Substitutions in an antibody Fv against a RelE/ParE family toxin

The binder covers a hydrophobic patch formed by two helices, together with the charged edge of the neighbouring strands, on a type II toxin-antitoxin system RelE/ParE family toxin from Bacillota. No experiment was performed: all structures and outcomes here are computational predictions, not measurements.

Target: MNYKVVQTETADAQIRKIILYVAENFGREVALEKLEELERNLLDLGKYPQKCVELRYLVLKRQGYKVLVLEKNLVFYKINEEKQEAIIYAVVDHRPDYLNIIRGL

Starting Fv: VH: EVQLQQSGVELVRAGSSVKMSCKASGYTFTSYDMNWVKQRPGQGLEWIGYNDIYNGDTAYNEKFKGKTTLTVDKSSSTAYMQLRSLTSEDSAVYFCARMKNILTPRTMEYWGQGTTLTVSS VL: DIQMTQIPSSLSASLGDRVSISCRASQDIDYKLNWYQQKPDGTIKLLIYFAFLLQSGVPSRFSGSGSGTDYSLTISNLEQEDIATYFCQQAGIRTATFGGGTKLEIK

The two are predicted to dock like this:
Amino acid sequence: MNYKVVQTETADAQIRKIILYVAENFGREVALEKLEELERNLLDLGKYPQKCVELRYLVLKRQGYKVLVLEKNLVFYKINEEKQEAIIYAVVDHRPDYLNIIRGL
Amino acid sequence: EVQLQQSGVELVRAGSSVKMSCKASGYTFTSYDMNWVKQRPGQGLEWIGYNDIYNGDTAYNEKFKGKTTLTVDKSSSTAYMQLRSLTSEDSAVYFCARMKNILTPRTMEYWGQGTTLTVSS
Amino acid sequence: DIQMTQIPSSLSASLGDRVSISCRASQDIDYKLNWYQQKPDGTIKLLIYFAFLLQSGVPSRFSGSGSGTDYSLTISNLEQEDIATYFCQQAGIRTATFGGGTKLEIK
């Protein structure tokens, strides 16, 4: 089933920060490739919305958050079964301090 | 290859309604929003609104609320725009435009050829 | 609502020139800005998105820059095929607003 993938304003801003960082450090063409890579993975998430790992943080798990682990990023999302949507709440780098970013959700 | 084929020229009388179409091919129709854009002769572009094709939700530019209804037929991969209570101000070319990327939903890469509407008094 | 002010409304330049078109948003739009070209035959094409990312197939003489509220499109080494009207566009998640357009003519 193809779940519709949608994003919050927070996730949209985080994606922009990633793209700006890539453009500044690796060039604009690499930034384009990154945006297309993110799209491909999120479309695949729409096909397989249960494609996730179990969260270790009980509070977030209880709130219904799921995580998709990509090569360089973590995608935090919820499923709305009624609308068949995957709602992207955060997109962050694989880095030690991502917990502080998630808590601001 | 993504293609958007719009319905042809429309000549209609003031006060009536018109419904124009945008038939999509070359992609999964329900995965991508469809935007609509108006251009009056010799003037700029105005964003009208979009359909979320998957669930049928819409958002409109405030200027077009009440004038415009955006609908879809998923089985034919066709988006529709209906304009009502037509006046001469509605004479324009109307484009459908698909978003480039699901992460850039209002960035319009794929454009239809446009439907020319002429409203006569 | 976000308003987009595009300057100039028309522009006349010579082949080989460098020209710039300015676009100002009524508030910070955080690089959510696109540039489009409309040829005289009415066809529309995306040139630049994310304020500075060049669309595939667009010549590198087109470039975008800016941040916050102020953005520009620069066309270097102007060619005959660049005769067109250019539009900036703010691109929100649920909304979009075009600038008024810049009609470019080549002397």
């Amino acid at each position: 089933m193809n779940y519709k993938v949608v994003q919050t304003e927070t996730a949209d801003a985080q994606i922009r920060k990633i793209i700006l960082y890539v453009a500044e450090n690796f060039g604009r063409e690499v930034a384009l490739e990154k945006l297309e890579e993110l799209e491909r993975n999120l479309l695949d998430l729409g096909k397989y919305p249960q494609k996730c790992v179990e969260l270790r943080y009980l509070v977030l798990k209880r709130q219904g958050y799921k995580v998709l682990v990509l090569e360089k990023n973590l995608v935090f999302y919820k499923i709305n079964e009624e609308k068949q949507e995957a709602i992207i709440y955060a997109v962050v780098d694989h880095r030690p301090d991502y917990l502080n970013i998630i808590r601001g959700l | 290859e993504v293609q958007l084929q719009q319905s042809g020229v429309e000549l209609v009388r003031a006060g009536s309604s018109v419904k124009m179409s945008c038939k999509a091919s070359g992609y999964t129709f329900t995965s991508y929003d469809m935007n609509w854009v108006k251009q009056r002769p010799g003037q700029g572009l105005e964003w009208i609104g979009y359909n979320d094709i998957y669930n049928g939700d819409t958002a409109y530019n405030e200027k077009f609320k009440g004038k415009t209804t955006l609908t879809v037929d998923k089985s034919s991969s066709t988006a529709y725009m209906q304009l009502r209570s037509l006046t001469s101000e509605d004479s324009a070319v109307y484009f459908c435009a698909r978003m480039k990327n699901i992460l850039t939903p209002r960035t319009m890469e794929y454009w239809g050829q446009g439907t020319t509407l002429t409203v006569s008094s | 609502d976000i308003q987009m002010t595009q300057i100039p409304s028309s522009l006349s330049a010579s082949l080989g020139d460098r020209v710039s078109i300015s676009c100002r948003a009524s508030q910070d739009i955080d690089y959510k800005l696109n540039w489009y070209q409309q040829k005289p035959d009415g066809t529309i094409k995306l040139l630049i998105y994310f304020a500075f990312l060049l669309q595939s197939g667009v010549p590198s003489r087109f470039s975008g820059s800016g941040s916050g509220t102020d953005y520009s499109l620069t066309i270097s080494n102007l060619e005959q095929e660049d005769i067109a009207t250019y539009f900036c566009q703010q691109a929100g998640i649920r909304t979009a607003t075009f600038g008024g357009g810049t009609k470019l003519e080549i002397k």

Numbering is sequential along each chain. Binder residues are marked VH or VL, and unmarked residues belong to the target.

In the starting design, the first current lead, VH Ile102 and Leu103 of CDR-H3 lie against Val5, Leu35, Leu38, Leu42 and Leu43. CDR-H1 and CDR-H2 meet Lys4 and the turn from Lys83 to Glu85. The VL loops follow the helix bearing Asp12, Arg16 and Leu20.

Trial 1, VL K32Q in CDR-L1, is expected to help. The lysine lies against Arg16, placing like charges together. Glutamine keeps the contact without the charge, which probably relieves repulsion. VH Leu103 also reaches Ile15, and VL Ile93 reaches Gln7 and Thr8. This variant becomes the current lead.

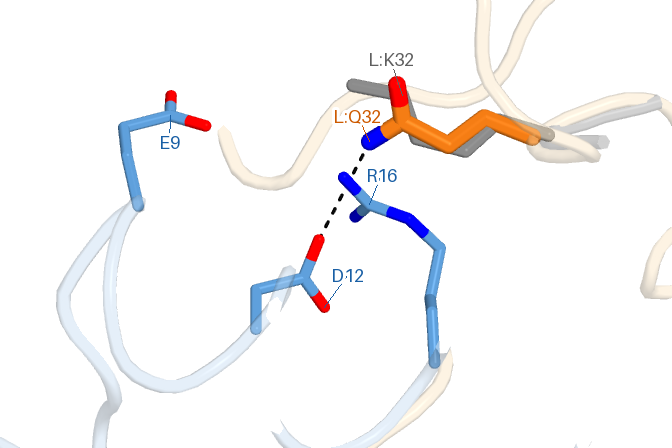
VL K32Q near Glu9, Asp12 and Arg16, with the old side chain in gray, the new one in orange and target residues in blue. Here and below, any dashes link polar atoms that lie close in one sampled model; the description keeps to bonds found in a majority of the models.

Trial 2 combines VH L103Y with VL I93N, and the predicted effect is negative. VH Tyr103 retains Ile15 and Leu35 and makes a backbone hydrogen bond to Gln7, but gives up Leu38, Glu39 and Leu42. In CDR-L3, VL Asn93 keeps none of the isoleucine's contacts with Gln7, Thr8, Glu9 and Asp12. Both sites may prefer an aliphatic side chain, though either substitution could account for the loss. Neither is kept.

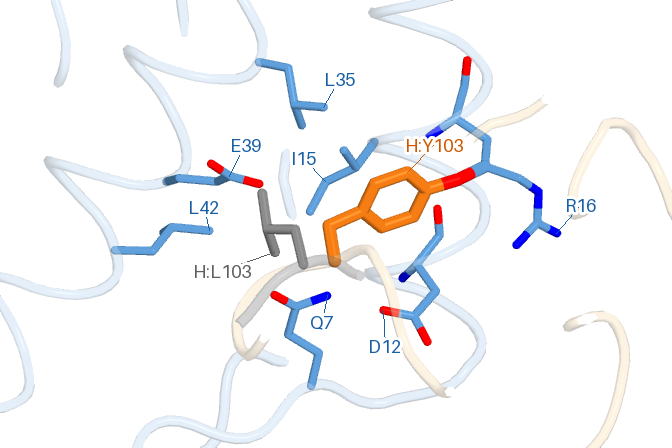
VH L103Y with Gln7, Ile15, Leu35, Glu39 and Leu42.

In trial 3, VH S31T makes no appreciable difference to predicted binding. The CDR-H1 serine has no stable partner, and threonine only grazes Lys4 and Leu43. An extra methyl group at the rim seems to bury too little to matter, and serine stays.

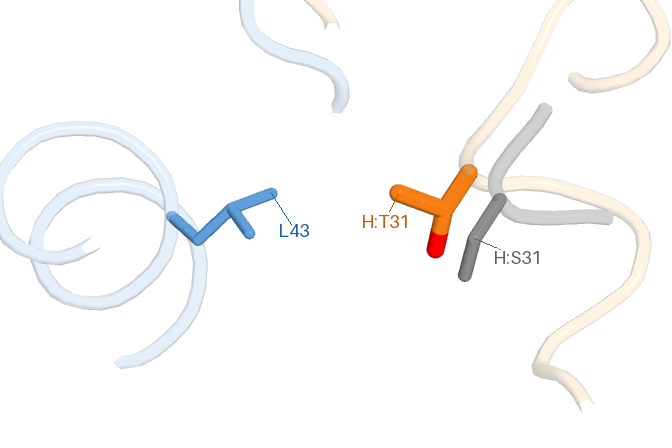
VH S31T beside Leu43.

With VL Y31D in trial 4, the Fv is much less likely to bind, by the model. The tyrosine rests against Leu20, whereas the variant cannot be placed reliably on the target. Aspartate presumably removes a hydrophobic cover and sets a charge beside the leucine. It also adjoins VL Asp30, another acid. The current lead stands.

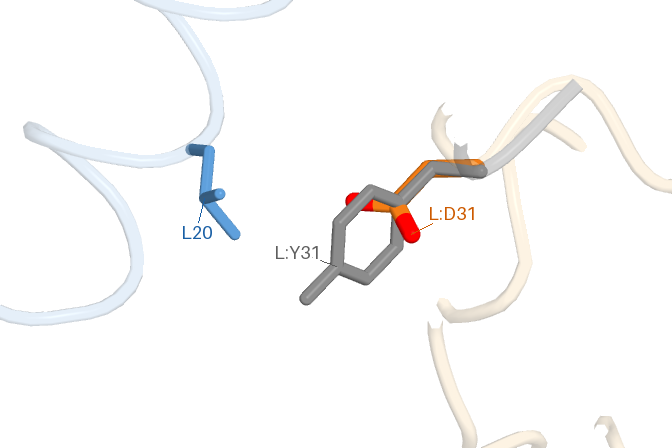
VL Y31D beside Leu20, with the variant laid onto the earlier design's pose.

The pairing of VH D52W and VL Y31W, trial 5, is expected to hurt. VH Trp52 in CDR-H2 touches Lys4 and Val6 and ends the aspartate's awkward proximity to Glu85, but forfeits its salt bridge to Lys4. Nearby, the VH Asn55 hydrogen bond to Glu85 and the VH Asp57 salt bridge to Lys83 disappear. VL Trp31 still covers Leu20. Disruption of the polar network is a plausible cause, but a cost from the larger VL ring cannot be excluded. Both substitutions are dropped.

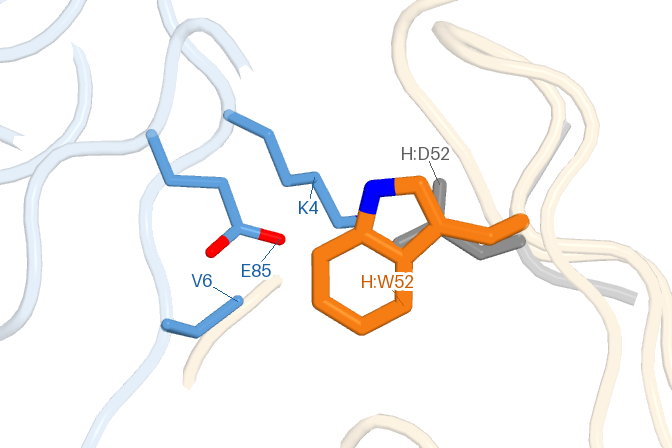
VH D52W with Lys4, Val6 and Glu85.

For trial 6, VH D33A/N101K, the predicted effect is neutral. VH Ala33 loses a salt bridge to Lys4. VH Lys101 lies against Leu43, abandoning the asparagine's hydrogen bond to Glu39 without forming a salt bridge in its place. The VH Asn55 and Asp57 bonds go too, while VL gains contacts with Arg16, Leu20 and Leu35. Those gains may offset the losses. The current lead is unchanged.

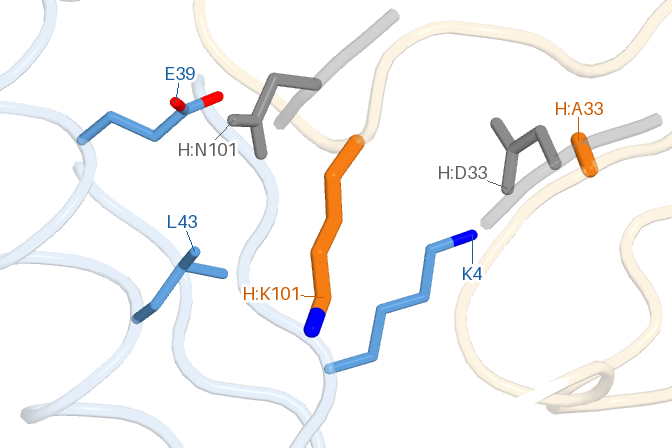
VH D33A/N101K with Lys4, Glu39 and Leu43.

Trial 7, VL Y49N, is expected neither to help nor to hurt. This framework position only skims Leu32 and Leu35 with either side chain, so the ring appears dispensable. Elsewhere, VH Lys100 gains a salt bridge to Glu39 as the VH Asn55 and Asp57 bonds are lost. Tyrosine is retained.

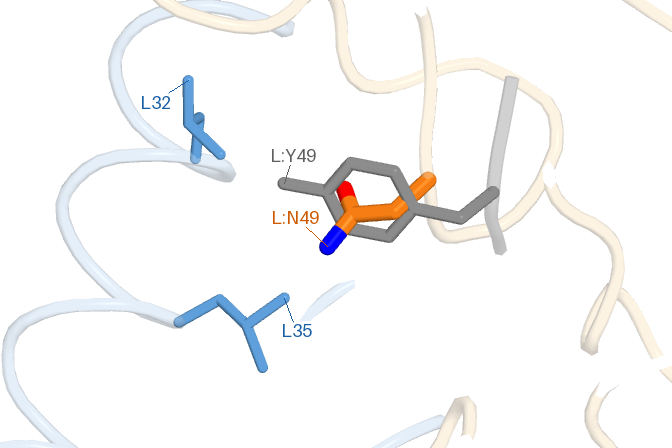
VL Y49N near Leu32 and Leu35.

VH I102R with VL F50H, in trial 8, leaves the Fv about as likely to bind, by the model. VH Arg102 trades Val5, Leu42 and Leu43 for Lys4, and VL His50 in CDR-L2 trades Arg16 and Ile19 for Leu35. VH Leu103 picks up Gln7 and Leu43, perhaps compensating in part, but the contacts do not fully explain why losing so much hydrophobic packing is tolerated. The pair is not carried forward.

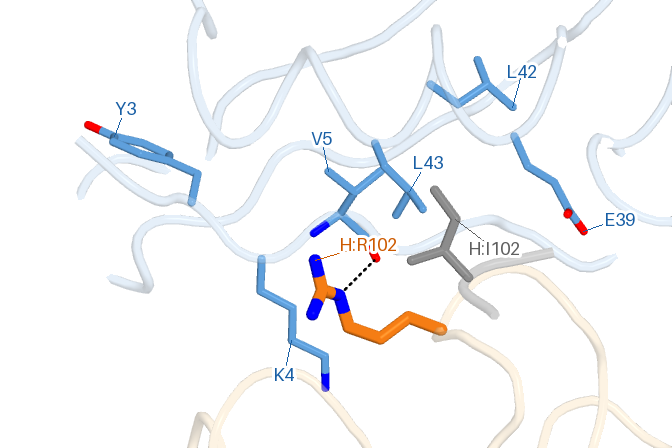
VH I102R with Lys4, Val5, Glu39, Leu42 and Leu43.

Trial 9 joins VH L103F to VL F52I, and the predicted effect is strongly negative. In the current lead, VH Leu103 nestles among Ile15, Leu35, Leu38, Glu39 and Leu42, while VL Phe52 spans Leu20, Ala23 and Arg28. The variant has no trustworthy binding mode to inspect. Both substitutions stay hydrophobic, which points to shape: a ring may fit poorly at VH 103, as trial 2 also hints, or isoleucine may cover too little at VL 52. Both are discarded.

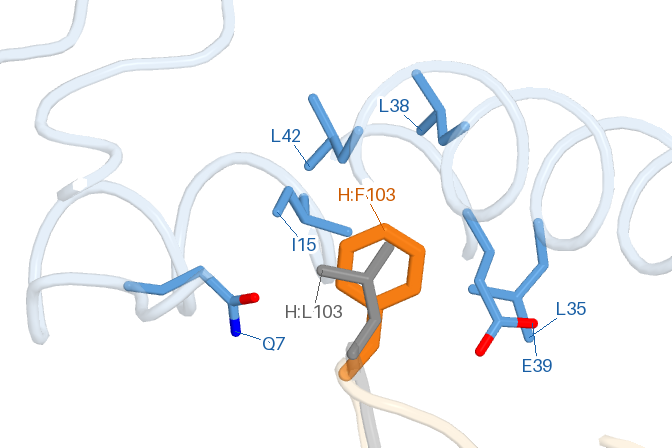
VH L103F with Ile15, Leu35, Leu38, Glu39 and Leu42.

In trial 10, VH T104H with VL L53K is expected to hurt severely. VH Thr104 only brushes Glu39, and VL Leu53 lies against Leu32. The model finds no dependable placement for the variant. Lysine would bring a charge to a hydrophobic spot close to Arg28, and histidine might crowd CDR-H3, but the two effects cannot be separated. The current lead remains.

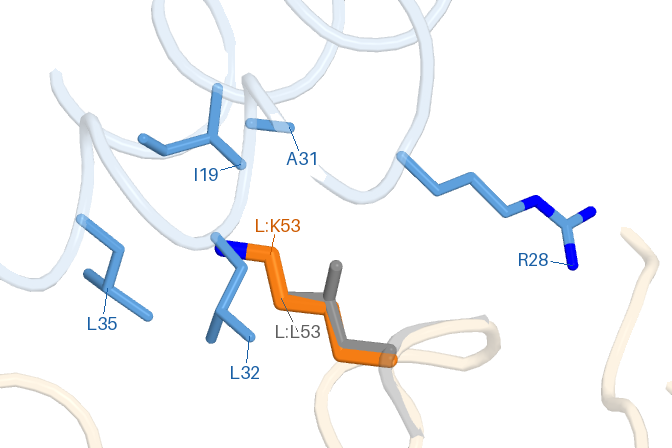
VL L53K with Ile19, Arg28, Leu32 and Leu35, with the variant laid onto the earlier design's pose.

Trial 11, VL Q32N, makes the Fv less likely to bind, by the model. Asparagine still touches Arg16, but VH Leu103 loses Ile15 and Leu42, and VL Ile93 loses Thr8. Both amides are neutral, so glutamine's extra methylene may help seat the neighbouring loops. Glutamine stays.

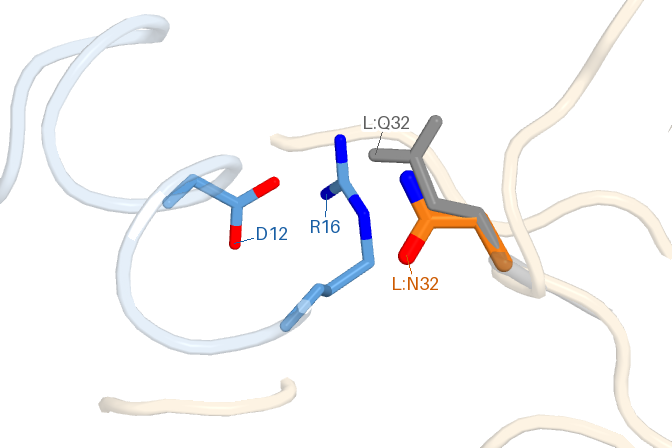
VL Q32N near Asp12 and Arg16.

The predicted effect of VH Y54H with VL I93L, trial 12, is positive. VH Tyr54 lies against Lys4 and Gln84 and hydrogen bonds to Gln84 and the Asn2 backbone. Histidine keeps Lys4 and bonds to the backbone of Lys83 and Gln84, so the smaller polar ring may suit this turn. VL Leu93 retains Gln7, Glu9 and Asp12 while releasing Thr8. Neither substitution is tested alone, and they enter the current lead together.

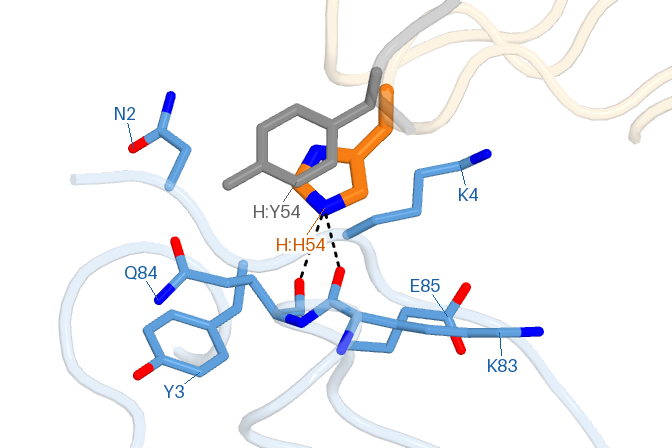
VH Y54H with Asn2, Lys4, Lys83, Gln84 and Glu85.

In trial 13, VH N101S leaves predicted binding essentially level. The asparagine now hydrogen bonds to the Leu35 backbone, while serine bonds to Glu39, and both lie against that glutamate. One polar contact apparently replaces another. Asparagine is kept.

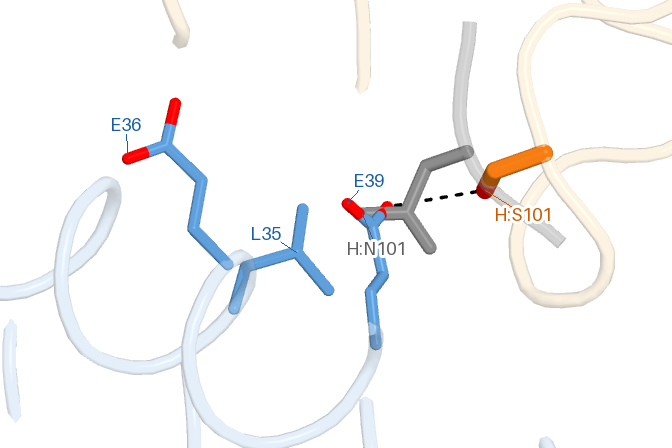
VH N101S with Leu35, Glu36 and Glu39.

Trial 14, VH S31T with VL A91S, has a negligible predicted effect. VH Thr31 grazes Lys4 and Leu43 as serine does, losing only a faint touch on Asn2. VL 91 in CDR-L3 has no lasting target contact as alanine or serine. Neither substitution is adopted.

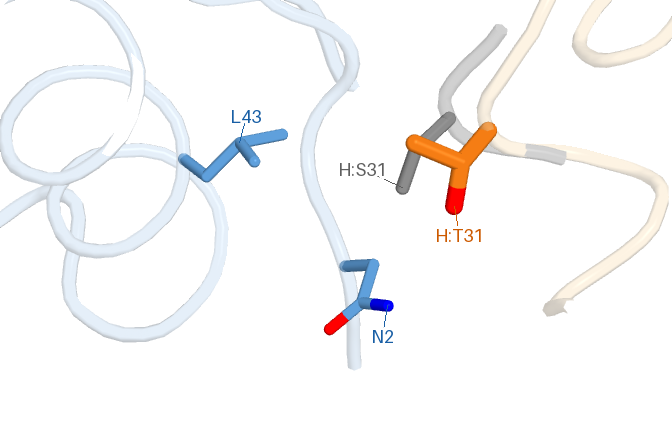
VH S31T near Asn2 and Leu43.

VH N101S with VL A91S, trial 15, is about as likely to bind as the current lead, by the model. VH Ser101 again exchanges the Leu35 backbone bond for one to Glu39, and VL Ser91 finds no steady partner. The pair is set aside.

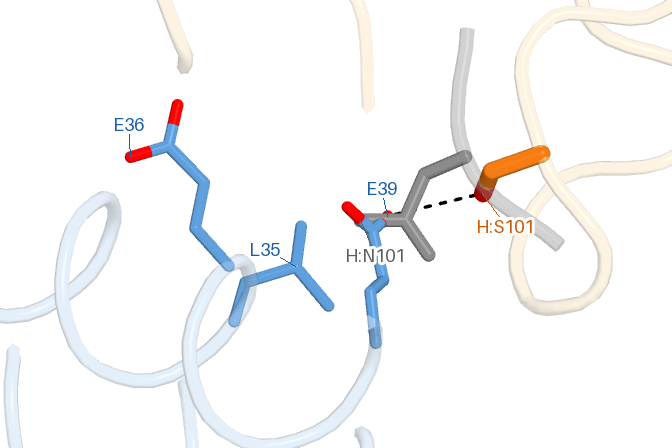
VH N101S with Leu35, Glu36 and Glu39.

The best design overall comes from trial 12 and carries VH Y54H and VL K32Q/I93L. The model rates it more likely to bind than the start, with moderate confidence in its interface.

Final Fv: VH: EVQLQQSGVELVRAGSSVKMSCKASGYTFTSYDMNWVKQRPGQGLEWIGYNDIHNGDTAYNEKFKGKTTLTVDKSSSTAYMQLRSLTSEDSAVYFCARMKNILTPRTMEYWGQGTTLTVSS VL: DIQMTQIPSSLSASLGDRVSISCRASQDIDYQLNWYQQKPDGTIKLLIYFAFLLQSGVPSRFSGSGSGTDYSLTISNLEQEDIATYFCQQAGLRTATFGGGTKLEIK

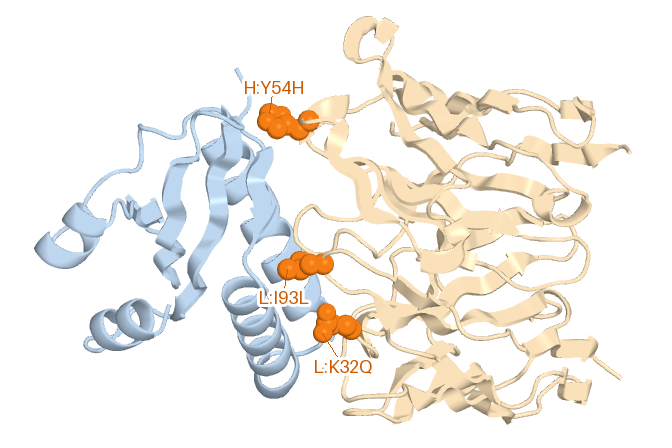
The final complex, with the target in pale blue, the binder in pale orange and side chains that differ from the start as orange spheres.

Against this target, the predictions favor an aromatic residue at VL 31 over Leu20 and a neutral glutamine at VL 32 beside Arg16, next to the salt bridge from VL Asp30. On evidence from paired substitutions, they also favor leucine at VH 103 among Leu35, Leu38 and Leu42, and VL Phe52 and Leu53 near Arg28. The same caveat applies to VH Asp52 against Lys4, and to VH His54 at the Lys83 turn together with VL Leu93 along Glu9 and Asp12.

VH 31 and 101 and VL 49 and 91 tolerate the substitutions tried, as do VH 33, VH 102 and VL 50 within their pairs. The predictions argue against aspartate at VL 31 and lysine or asparagine at VL 32. Less certainly, they disfavor rings at VH 103, bulk at VH 52 or 104, isoleucine at VL 52, lysine at VL 53 and asparagine at VL 93.